The target is a bacterial amidohydrolase-related domain-containing protein, possibly a single domain of it.

Target sequence: MYGEHGRPIYLDRIAADFPELKILGSHTGYPWVEELISVCYKWDNIWFGCSAWMPRLWSPAIVQYVNSRLGAERCIWGTNMLPWKECLQQIDALGLREENKNRLIRENAIELFKL

Starting antibody Fv, numbered sequentially along each chain: VH: QVQLPESGPRLVKPSETLSLTCSVSGEPINSYGYVWTWIRQHPGKGLEWIGNILYRGTTYYSPSLKTRLTISIDTSKNQFYLRLNSATAADTAVYYCARSVDRRGNGSYILISFVVWGQGTTVTVSS VL: DIVMTQSPLSLPVTPGEPASISCRSSQSVLFLSFGNYLDWYLQKPGQSPQLLIYLASNRFSGVPDRFSGSGSGTYFTLKISRVEAEDVGVYYCMQNLYYPYTFGQGTKVEIK

Predicted structure:
């Protein structure tokens, strides 16, 4: 849903023009991580996707966002073919609050996809 | 004009459940982006955030109260509730309900902290 | 949990003089470029708290311009340029970046 040429800031118009469309900004929005956080904060139909990168490589901004009230309901982890168990071990080592970790790895996806 | 009157028993016996109601008037309780909060103030002490419930039903609780605390919402009555099980004298306080706004979604977001407060209701936990 | 520490806890003031209250957080409440998630509240005698300052430095609507907030990260200040009799009460800082939200201990401002 986001070509390699797409910066997260371009999601503004899409979110505004299509409020019923649920948008997942994937791969942490790399290299524009803070821009993806900004549009996720501004629009309630955009989620922050923590995928494609091993958790040990996530920027400090991602860890702060996931752990804060601002990102608590908006962040979704996906393996994207990465080694599942190693990723979970790395997530455990990030020092996330337990509630925020549970939302990141499970609960937010359940809410978004109505499972 | 939003008002948030608190109600419930003013005296609760130890080990019983402390139950309070916040009645919301002047706006729908399920209004987009609203966050409904319980805050308490012990005698002669400062303010303590207890927990909140978002308009969609998600709850966040203070860790010190989490095992005894339930906050719930009833959109048909336009009310939200505090239940604190196994009350002790340490739960004696003035209880406030409050509303904040964390609105997003239409290109406009409003980040307004506790702008609307109830008048507070005193609950005493004693024999 | 983030501990918010206010100083002083008691502040007797003379009307017309400036007053200053500090608030220190045990962790930074600055989130990226979005600002500092630090509020100031006033609880006048016998009343519910009322919002004065949000995001460290923004006066809430209707708050007199004699109130100002400043600071960043872990240290914040509320200033009253000329104290009036109606300004008596207990002032609280609060952080709302992380759950649980936490308040400072309060600063009681009184006319001496």
């Amino acid at each position: 849903m986001y070509g390699e040429h797409g910066r997260p800031i371009y999601l503004d118009r899409i979110a505004a023009d299509f409020p019923e469309l649920k948008i997942l900004g994937s791969h942490t929005g790399y290299p524009w991580v803070e821009e993806l956080i900004s549009v996720c904060y501004k629009w309630d139909n955009i989620w922050f996707g923590c995928s494609a990168w091993m958790p040990r490589l996530w920027s400090p901004a991602i860890v702060q966002y996931v752990n804060s009230r601002l990102g608590a309901e908006r962040c979704i982890w996906g393996t994207n073919m990465l080694p599942w168990k190693e990723c979970l071990q790395q997530i455990d080592a990030l020092g996330l609050r337990e509630e925020n970790k549970n939302r990141l790895i499970r609960e937010n996806a359940i809410e978004l996809f109505k499972l | 004009q939003v008002q948030l009157p608190e109600s419930g028993p003013r005296l609760v016996k130890p080990s019983e459940t402390l139950s309070l109601t916040c009645s919301v008037s002047g706006e729908p309780i399920n209004s987009y982006g609203y966050v409904w909060t319980w805050i308490r103030q012990h005698p002669g002490k400062g303010l303590e955030w207890i927990g909140n419930i978002l308009y969609r039903g998600t709850t966040y609780y203070s860790p010190s109260l989490k095992t005894r605390l339930t906050i719930s919402i009833d959109t048909s009555k336009n009310q939200f509730y505090l239940r604190l099980n196994s009350a002790t004298a340490a739960d004696t306080a003035v209880y406030y309900c409050a509303r904040s706004v964390d609105r997003r979604g239409n290109g406009s977001y409003i980040l307004i902290s506790f702008v609307v407060w109830g008048q507070g209701t005193t609950v005493t936990v004693s024999s | 949990d983030i501990v918010m520490t206010q100083s002083p806890l008691s502040l007797p003031v003379t009307p017309g003089e400036p007053a200053s209250i500090s608030c220190r957080s045990s962790q930074s409440v600055l989130f990226l470029s979005f600002g500092n998630y630090l509020d100031w509240y006033l609880q006048k005698p016998g009343q519910s708290p009322q919002l004065l300052i949000y995001l460290a430095s923004n006066r809430f609507s209707g708050v007199p311009d004699r109130f100002s907030g400043s600071g960043s990260g872990t240290y914040f200040t509320l200033k009253i340029s000329r104290v009036e009799a109606e300004d008596v009460g207990v002032y609280y800082c609060m952080q709302n970046l992380y759950y649980p939200y936490t308040f400072g201990q309060g600063t009681k401002v009184e006319i001496k």

All structures and outcomes described here are computed predictions, and none has been checked by experiment.

The first trial combines heavy R56Y with light L32T/Y99A, and predicted affinity decreases sharply. In the starting design, light L32 in CDR-L1 rests against the target's E34, I37 and A61, while light Y99 in CDR-L3 lies against target R69. Heavy R56 has no stable contact. The variant cannot be placed reliably on the target, so its contacts are unknown, but both light-chain replacements plausibly remove useful nonpolar surface. The starting design remains the baseline.

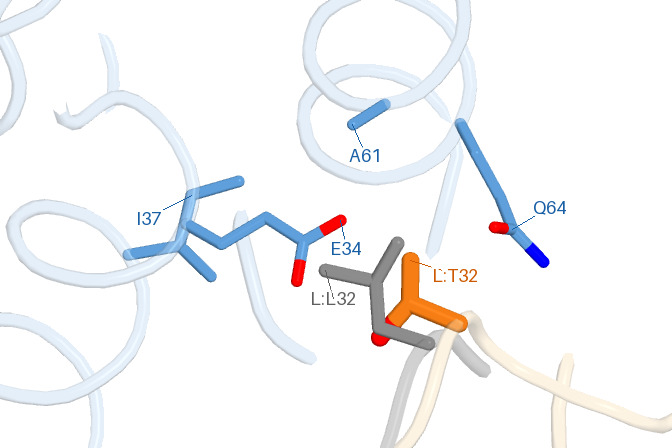
Light L32T, overlaid on the baseline pose near target E34, I37, A61 and Q64, with the old side chain gray, the new one orange and target residues blue. Each close-up shows one of several predicted models, with close polar atoms joined by dashes; the description keeps to bonds found in a majority of the models.

In trial 2, heavy R104Q with light F31Y/Y99E is expected to be a much weaker binder. Glutamine removes a positive charge near target R74, which should help. However, light F31 sits among target I37, Q64, Y65 and L70, where an added hydroxyl may be hard to accommodate, and glutamate replaces the ring beside target R69. No dependable pose emerges to separate these effects.

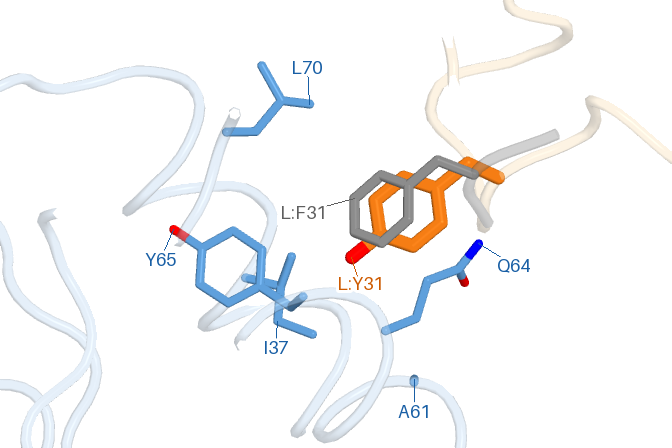
Light F31Y among target I37, A61, Q64, Y65 and L70.

Heavy Y32L with light L30K/F34Y/Y98G, in trial 3, is far less likely to bind, by the model. Leucine cannot reproduce the hydrogen bond from heavy Y32 to target D44. Glycine removes the light Y98 side chain, which hydrogen-bonds to target Q64 and covers N67 and S68. Light L30 reaches target Q64 through its backbone, and light F34 touches target I37 and S38. With the new pose uncertain, the lost tyrosines are only suspects.

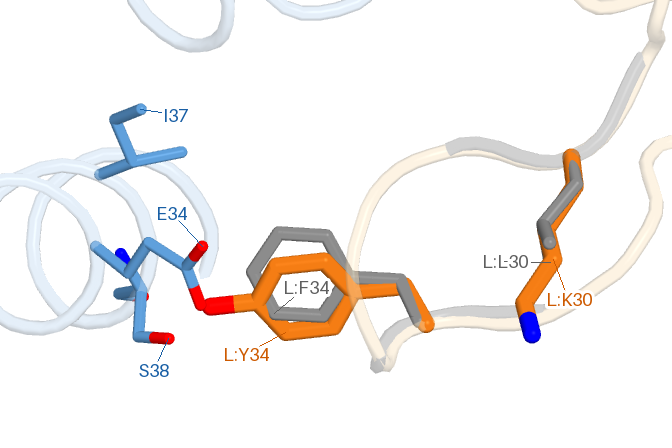
Light F34Y and L30K, overlaid on the baseline pose near target E34, I37 and S38.

Trial 4 introduces heavy T58D and light L97K/Y98K, and predicted affinity again decreases steeply. Heavy T58 only grazes target E73 and R103, but light L97 nestles against target S68 and L70 and pairs backbones with R69. Adjacent lysines would exchange snug packing for positive charge near that arginine, which may explain why no reliable pose is found. The baseline is unchanged.

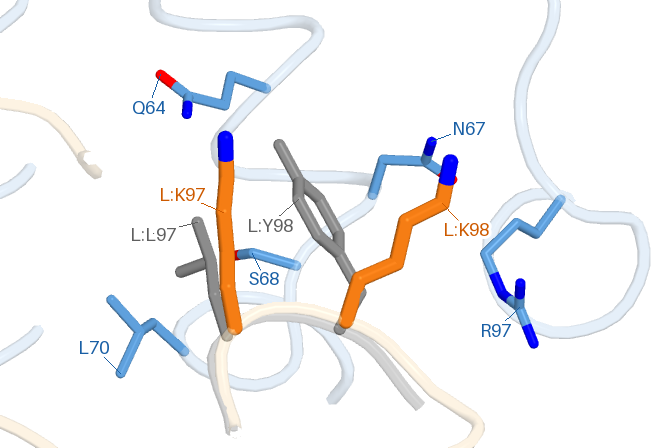
Light L97K and Y98K, overlaid on the baseline pose beside target Q64, N67, S68, L70 and R97.

With heavy T58I/R104F and light N96D, trial 5 is expected to be a stronger binder. Light D96 retains the backbone hydrogen bond to target R69 and adds a salt bridge to it. Heavy F104 in CDR-H3 has no persistent contact yet ends the like-charge pairing with target R74. Heavy I58 lightly touches target E73, R103 and now E111. Nearby, heavy Y60 gains packing against target A72, E73 and E99, while light F34 loses target I37. Better charge matching is a reasonable explanation, although no replacement is tested alone. This variant becomes the baseline.

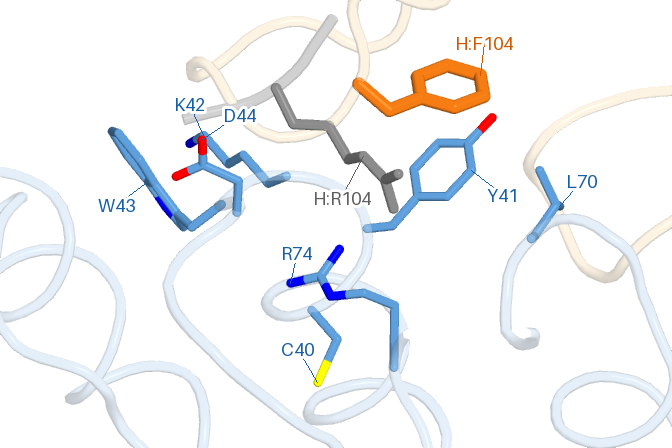
Heavy R104F near target Y41, K42, W43, D44 and R74.

Trial 6 makes heavy I58W and light D96Q/Y98S, and the design is much less likely to bind, by the model. Glutamine forfeits the salt bridge to target R69, and serine is too small to cover target N67, S68 and R97 as light Y98 does. Tryptophan may also crowd the edge of the interface. These are inferences, since the binding geometry is unresolved.

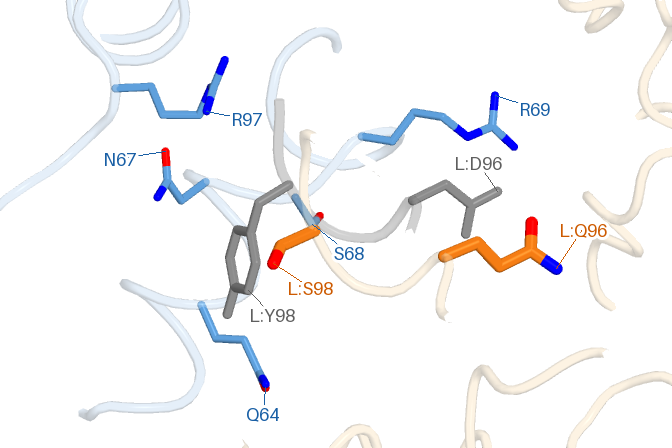
Light Y98S and D96Q beside target Q64, N67, S68, R69 and R97.

Predicted affinity decreases greatly in trial 7, with heavy Y60R/G105F and light F31S. Heavy Y60 in CDR-H2 spreads its ring over target A72, E73, E99 and R103 and hydrogen-bonds to E73. Arginine might pair with the glutamates but would also approach R103. Serine would leave the site of light F31 largely empty, while heavy G105 only brushes target K42, W43 and D44. No trustworthy pose results.

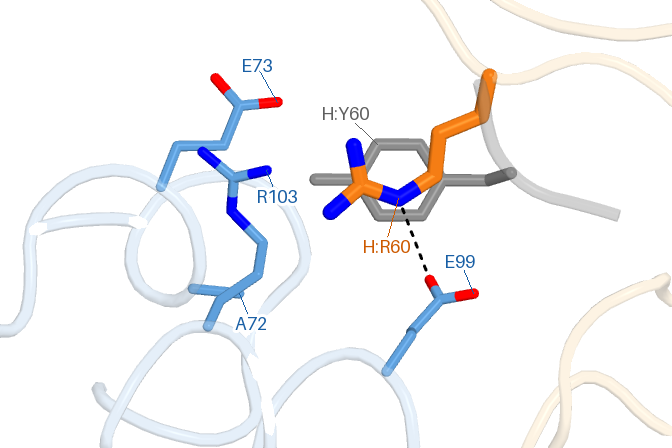
Heavy Y60R against target A72, E73, E99 and R103.

Trial 8, heavy N106H with light F31R/Y99H, is expected to be a far weaker binder. Heavy N106 scarcely meets target W43, so the light-chain changes are likelier causes. Arginine would bring charge between target I37, Y65 and L70, and histidine offers target R69 a smaller, more polar ring. The model cannot settle on a placement.

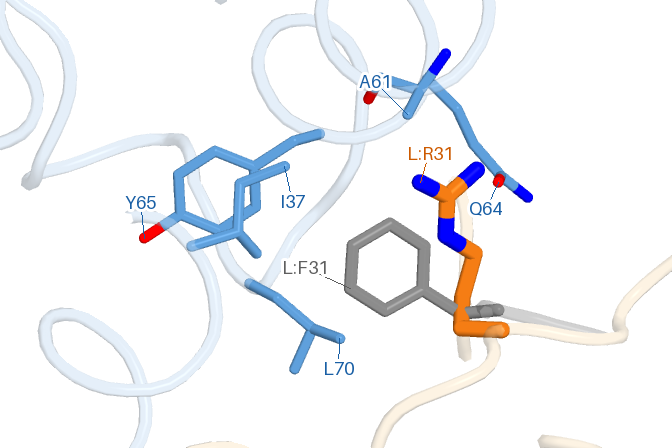
Light F31R, overlaid on the baseline pose among target I37, A61, Q64, Y65 and L70.

Heavy Y60Q with light Y37V/Y99D/Y101E, in trial 9, is also far less likely to bind, by the model. Besides heavy Y60, it sacrifices light Y37, which hydrogen-bonds to target Y41 and touches L70, and the light Y99 and Y101 rings around target R69. The hydrogen bond from light Y101 to that arginine is also at stake. The pose is uncertain, but acidic side chains apparently cannot compensate for so much lost aromatic surface. The trial 5 design stays the baseline.

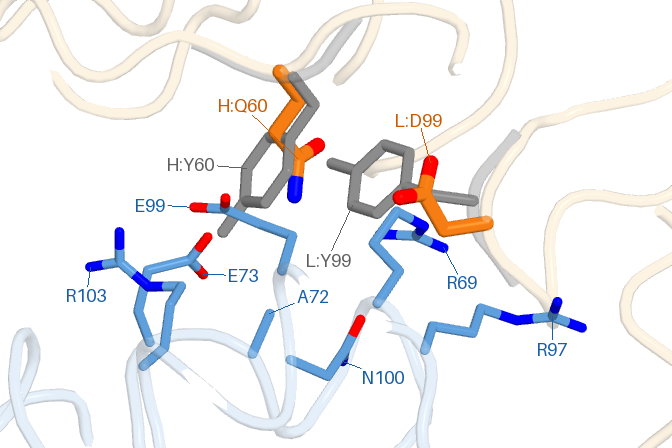
Heavy Y60Q and light Y99D, overlaid on the baseline pose near target R69, E73, R97, E99 and R103.

In trial 10, heavy R56K/L111Y is joined by light L30Q/F34Y, and predicted affinity increases. Light Y34 still lies against target Y41 and now hydrogen-bonds to S38. Heavy Y111 takes over the packing on target R69, where a ring suits the flat, charged end of arginine. Light Q30 preserves the backbone bond to target Q64, and heavy K56 loses a marginal contact with target E73. Elsewhere, heavy Y60 gains a hydrogen bond to target R103 and light F31 reaches target Y41, although light L32 leaves target E34 and the light D96 salt bridge disappears. The credit cannot be divided, but light F34Y is evidently tolerable despite its presence in trial 3. This design becomes the baseline.

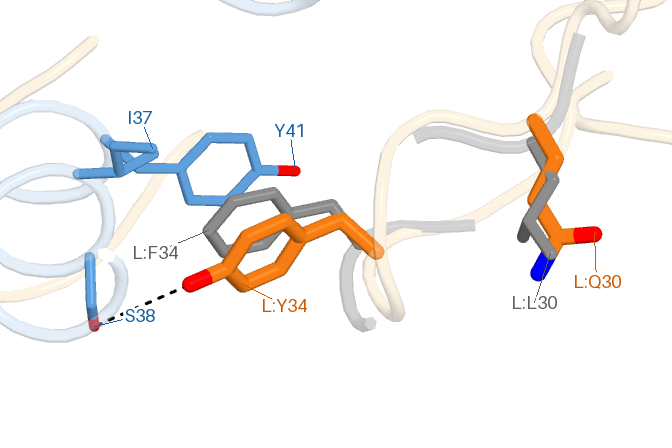
Light F34Y and L30Q near target I37, S38 and Y41.

Trial 11 changes CDR-H3 by heavy N106F/S108L/Y109F and is expected to be a weaker binder. Heavy Y109 lies against target Y41 and L70 and hydrogen-bonds to R69. Phenylalanine loses that bond and rests on target Y41 and K42 instead, suggesting that the hydroxyl helps position the ring. Heavy F106 only skims target K42 and W43, and heavy L108 makes no lasting contact.

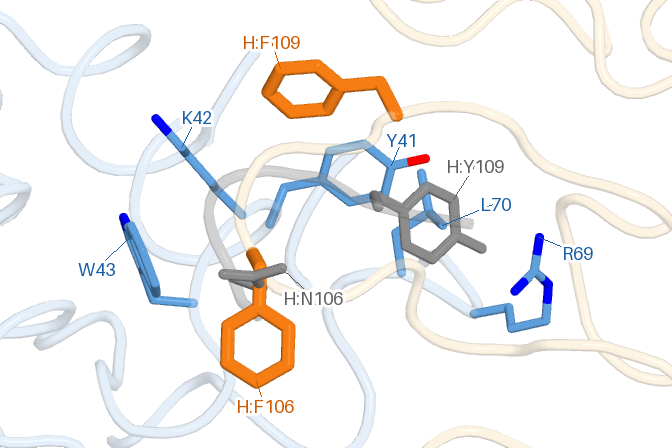
Heavy Y109F and N106F near target Y41, K42, W43, R69 and L70.

Heavy G105R with light Q30Y/L32N, in trial 12, is less likely to bind, by the model. Light L32 covers target I37 and A61 and bonds to Q64 through its backbone, whereas asparagine merely grazes S38. This lost hydrophobic contact is a plausible cause. Light Y30 keeps its own backbone bond to target Q64, and heavy R105 finds no regular partner. Heavy F104 gains packing on target K42, while light Y34 loses its bond to target S38.

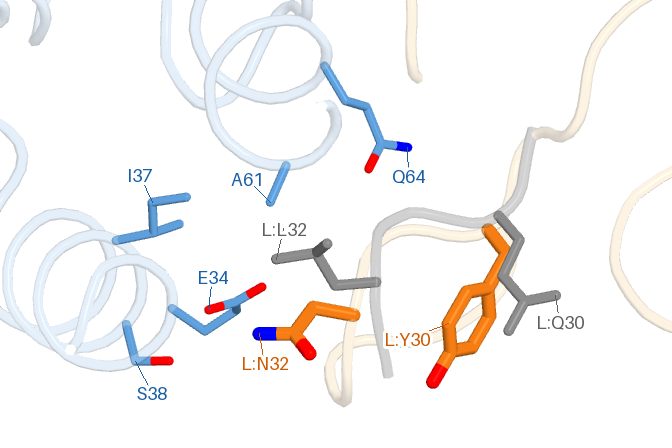
Light L32N and Q30Y near target E34, I37, S38, A61 and Q64.

For heavy G105S/Y111F with light L97V, in trial 13, predicted affinity decreases. The shorter light V97 keeps its backbone pairing with target R69 but no longer packs against S68 and L70. Heavy F111 loses target R69, and heavy S105 has no stable contact. Hydrogen bonds around target D44 rearrange, with heavy Y55 and K56 joining in, while heavy Y60 and F104 lose packing on target E73 and Y41, respectively. The new bonds apparently do not offset the looser fit, and the trial 10 baseline stands.

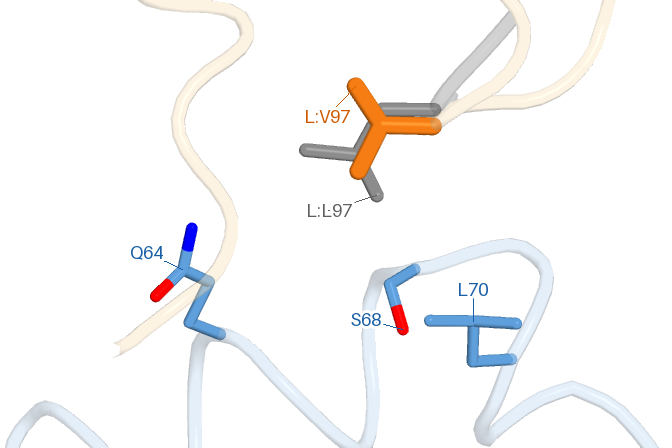
Light L97V beside target Q64, S68 and L70.

Trial 14 pairs heavy Y60F/S108R with light F31D/Y98R and is expected to be a much weaker binder. Phenylalanine lacks the hydroxyl with which heavy Y60 can bond to target E73 and R103. Charged residues also replace the light-chain rings beside target Y65 and L70 and over N67 and S68. Heavy S108 hardly touches target K42. Without a credible pose, the loss cannot be assigned further.

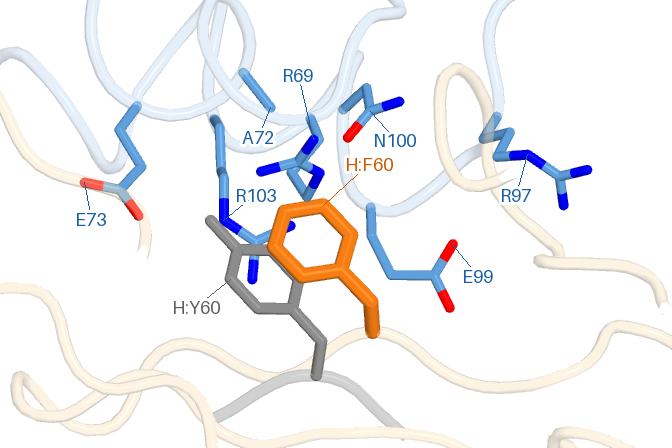
Heavy Y60F near target A72, E73, E99 and R103.

In trial 15, heavy Y60R/G105M with light F31Y/Y37I is far less likely to bind, by the model. Heavy Y60R and light F31Y each recur from earlier trials with similarly large predicted losses. Isoleucine additionally removes the ring and hydroxyl that light Y37 presents to target Y41 and L70, while methionine replaces a peripheral glycine. The variant has no well-defined placement and is set aside.

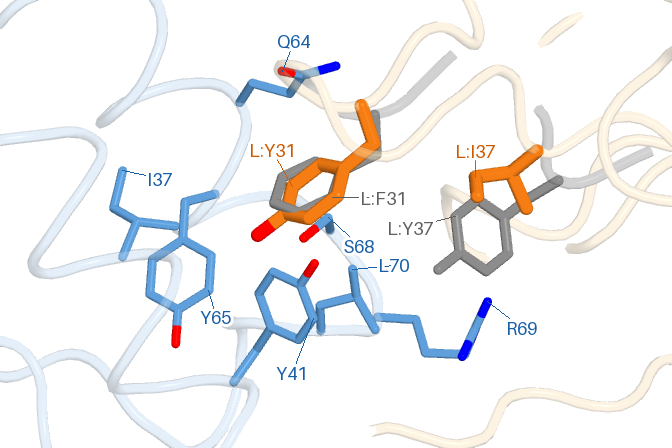
Light F31Y and Y37I among target I37, Y41, Q64, Y65 and L70.

Trial 16 combines heavy G105R/S108R with light Y37W, and predicted affinity increases. Light W37 gives up the hydrogen bond to target Y41 but packs against both Y41 and L70, so a broader ring may suit this patch. Heavy R105 has no sustained contact and heavy R108 only brushes target K42, so their contacts explain little. As in trial 12, which shares heavy G105R, heavy F104 gains target K42 and light Y34 loses its bond to target S38. All three replacements are kept.

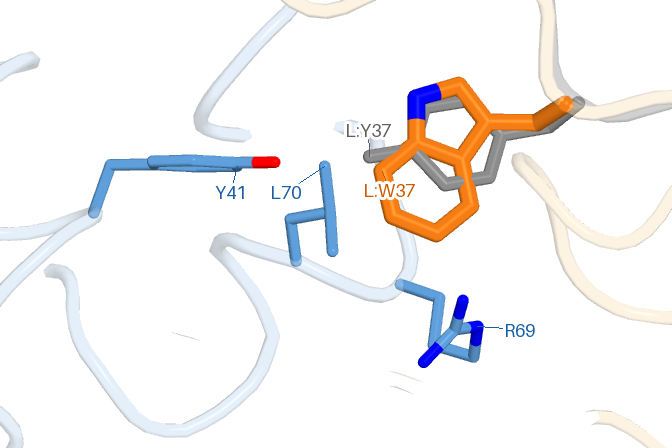
Light Y37W against target Y41, R69 and L70.

The trial 16 design is the best overall and is expected to be a much stronger binder than the start, with a confidently modelled interface. It carries heavy R56K/T58I/R104F/G105R/S108R/L111Y and light L30Q/F34Y/Y37W/N96D.

Final sequence: VH: QVQLPESGPRLVKPSETLSLTCSVSGEPINSYGYVWTWIRQHPGKGLEWIGNILYKGITYYSPSLKTRLTISIDTSKNQFYLRLNSATAADTAVYYCARSVDRFRNGRYIYISFVVWGQGTTVTVSS VL: DIVMTQSPLSLPVTPGEPASISCRSSQSVQFLSYGNWLDWYLQKPGQSPQLLIYLASNRFSGVPDRFSGSGSGTYFTLKISRVEAEDVGVYYCMQDLYYPYTFGQGTKVEIK

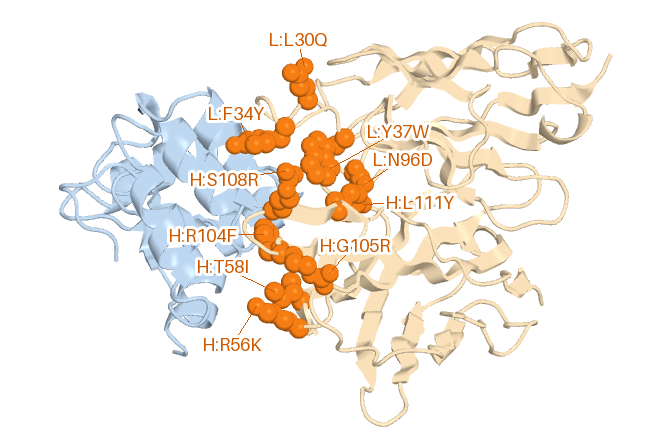
The final complex, with the target pale blue, the binder pale orange and side chains that differ from the start shown as orange spheres.

Because the replacements come in groups, the preferences at individual positions remain inferences. The predictions favor surrounding target R69 with tyrosines at heavy 109 and 111 and light 99 and 101, alongside the salt bridge from heavy D102. The surface around target Y41, Y65 and L70 favors phenylalanine at light 31 and a large ring at light 37. Leucines suit light 32, against target I37 and A61, and light 97, against target S68 and L70.

At the more polar sites, the predictions favor tyrosines that can hydrogen-bond: light Y98 to target Q64, heavy Y60 to target E73 and R103, and heavy Y32 to target D44. Heavy K66 pairs with target E99. Heavy 104 appears better served by a neutral ring, which finally rests along target Y41 to D44, than by a positive charge near R74. Light 30, which bonds through its backbone, and the peripheral heavy 105 and 108 allow more freedom. The changes to avoid are shrinking the packing side chains, removing bonded hydroxyls from heavy Y60 or Y109, and trading the central rings for charges. Every large predicted loss includes a replacement of light F31, Y98 or Y99.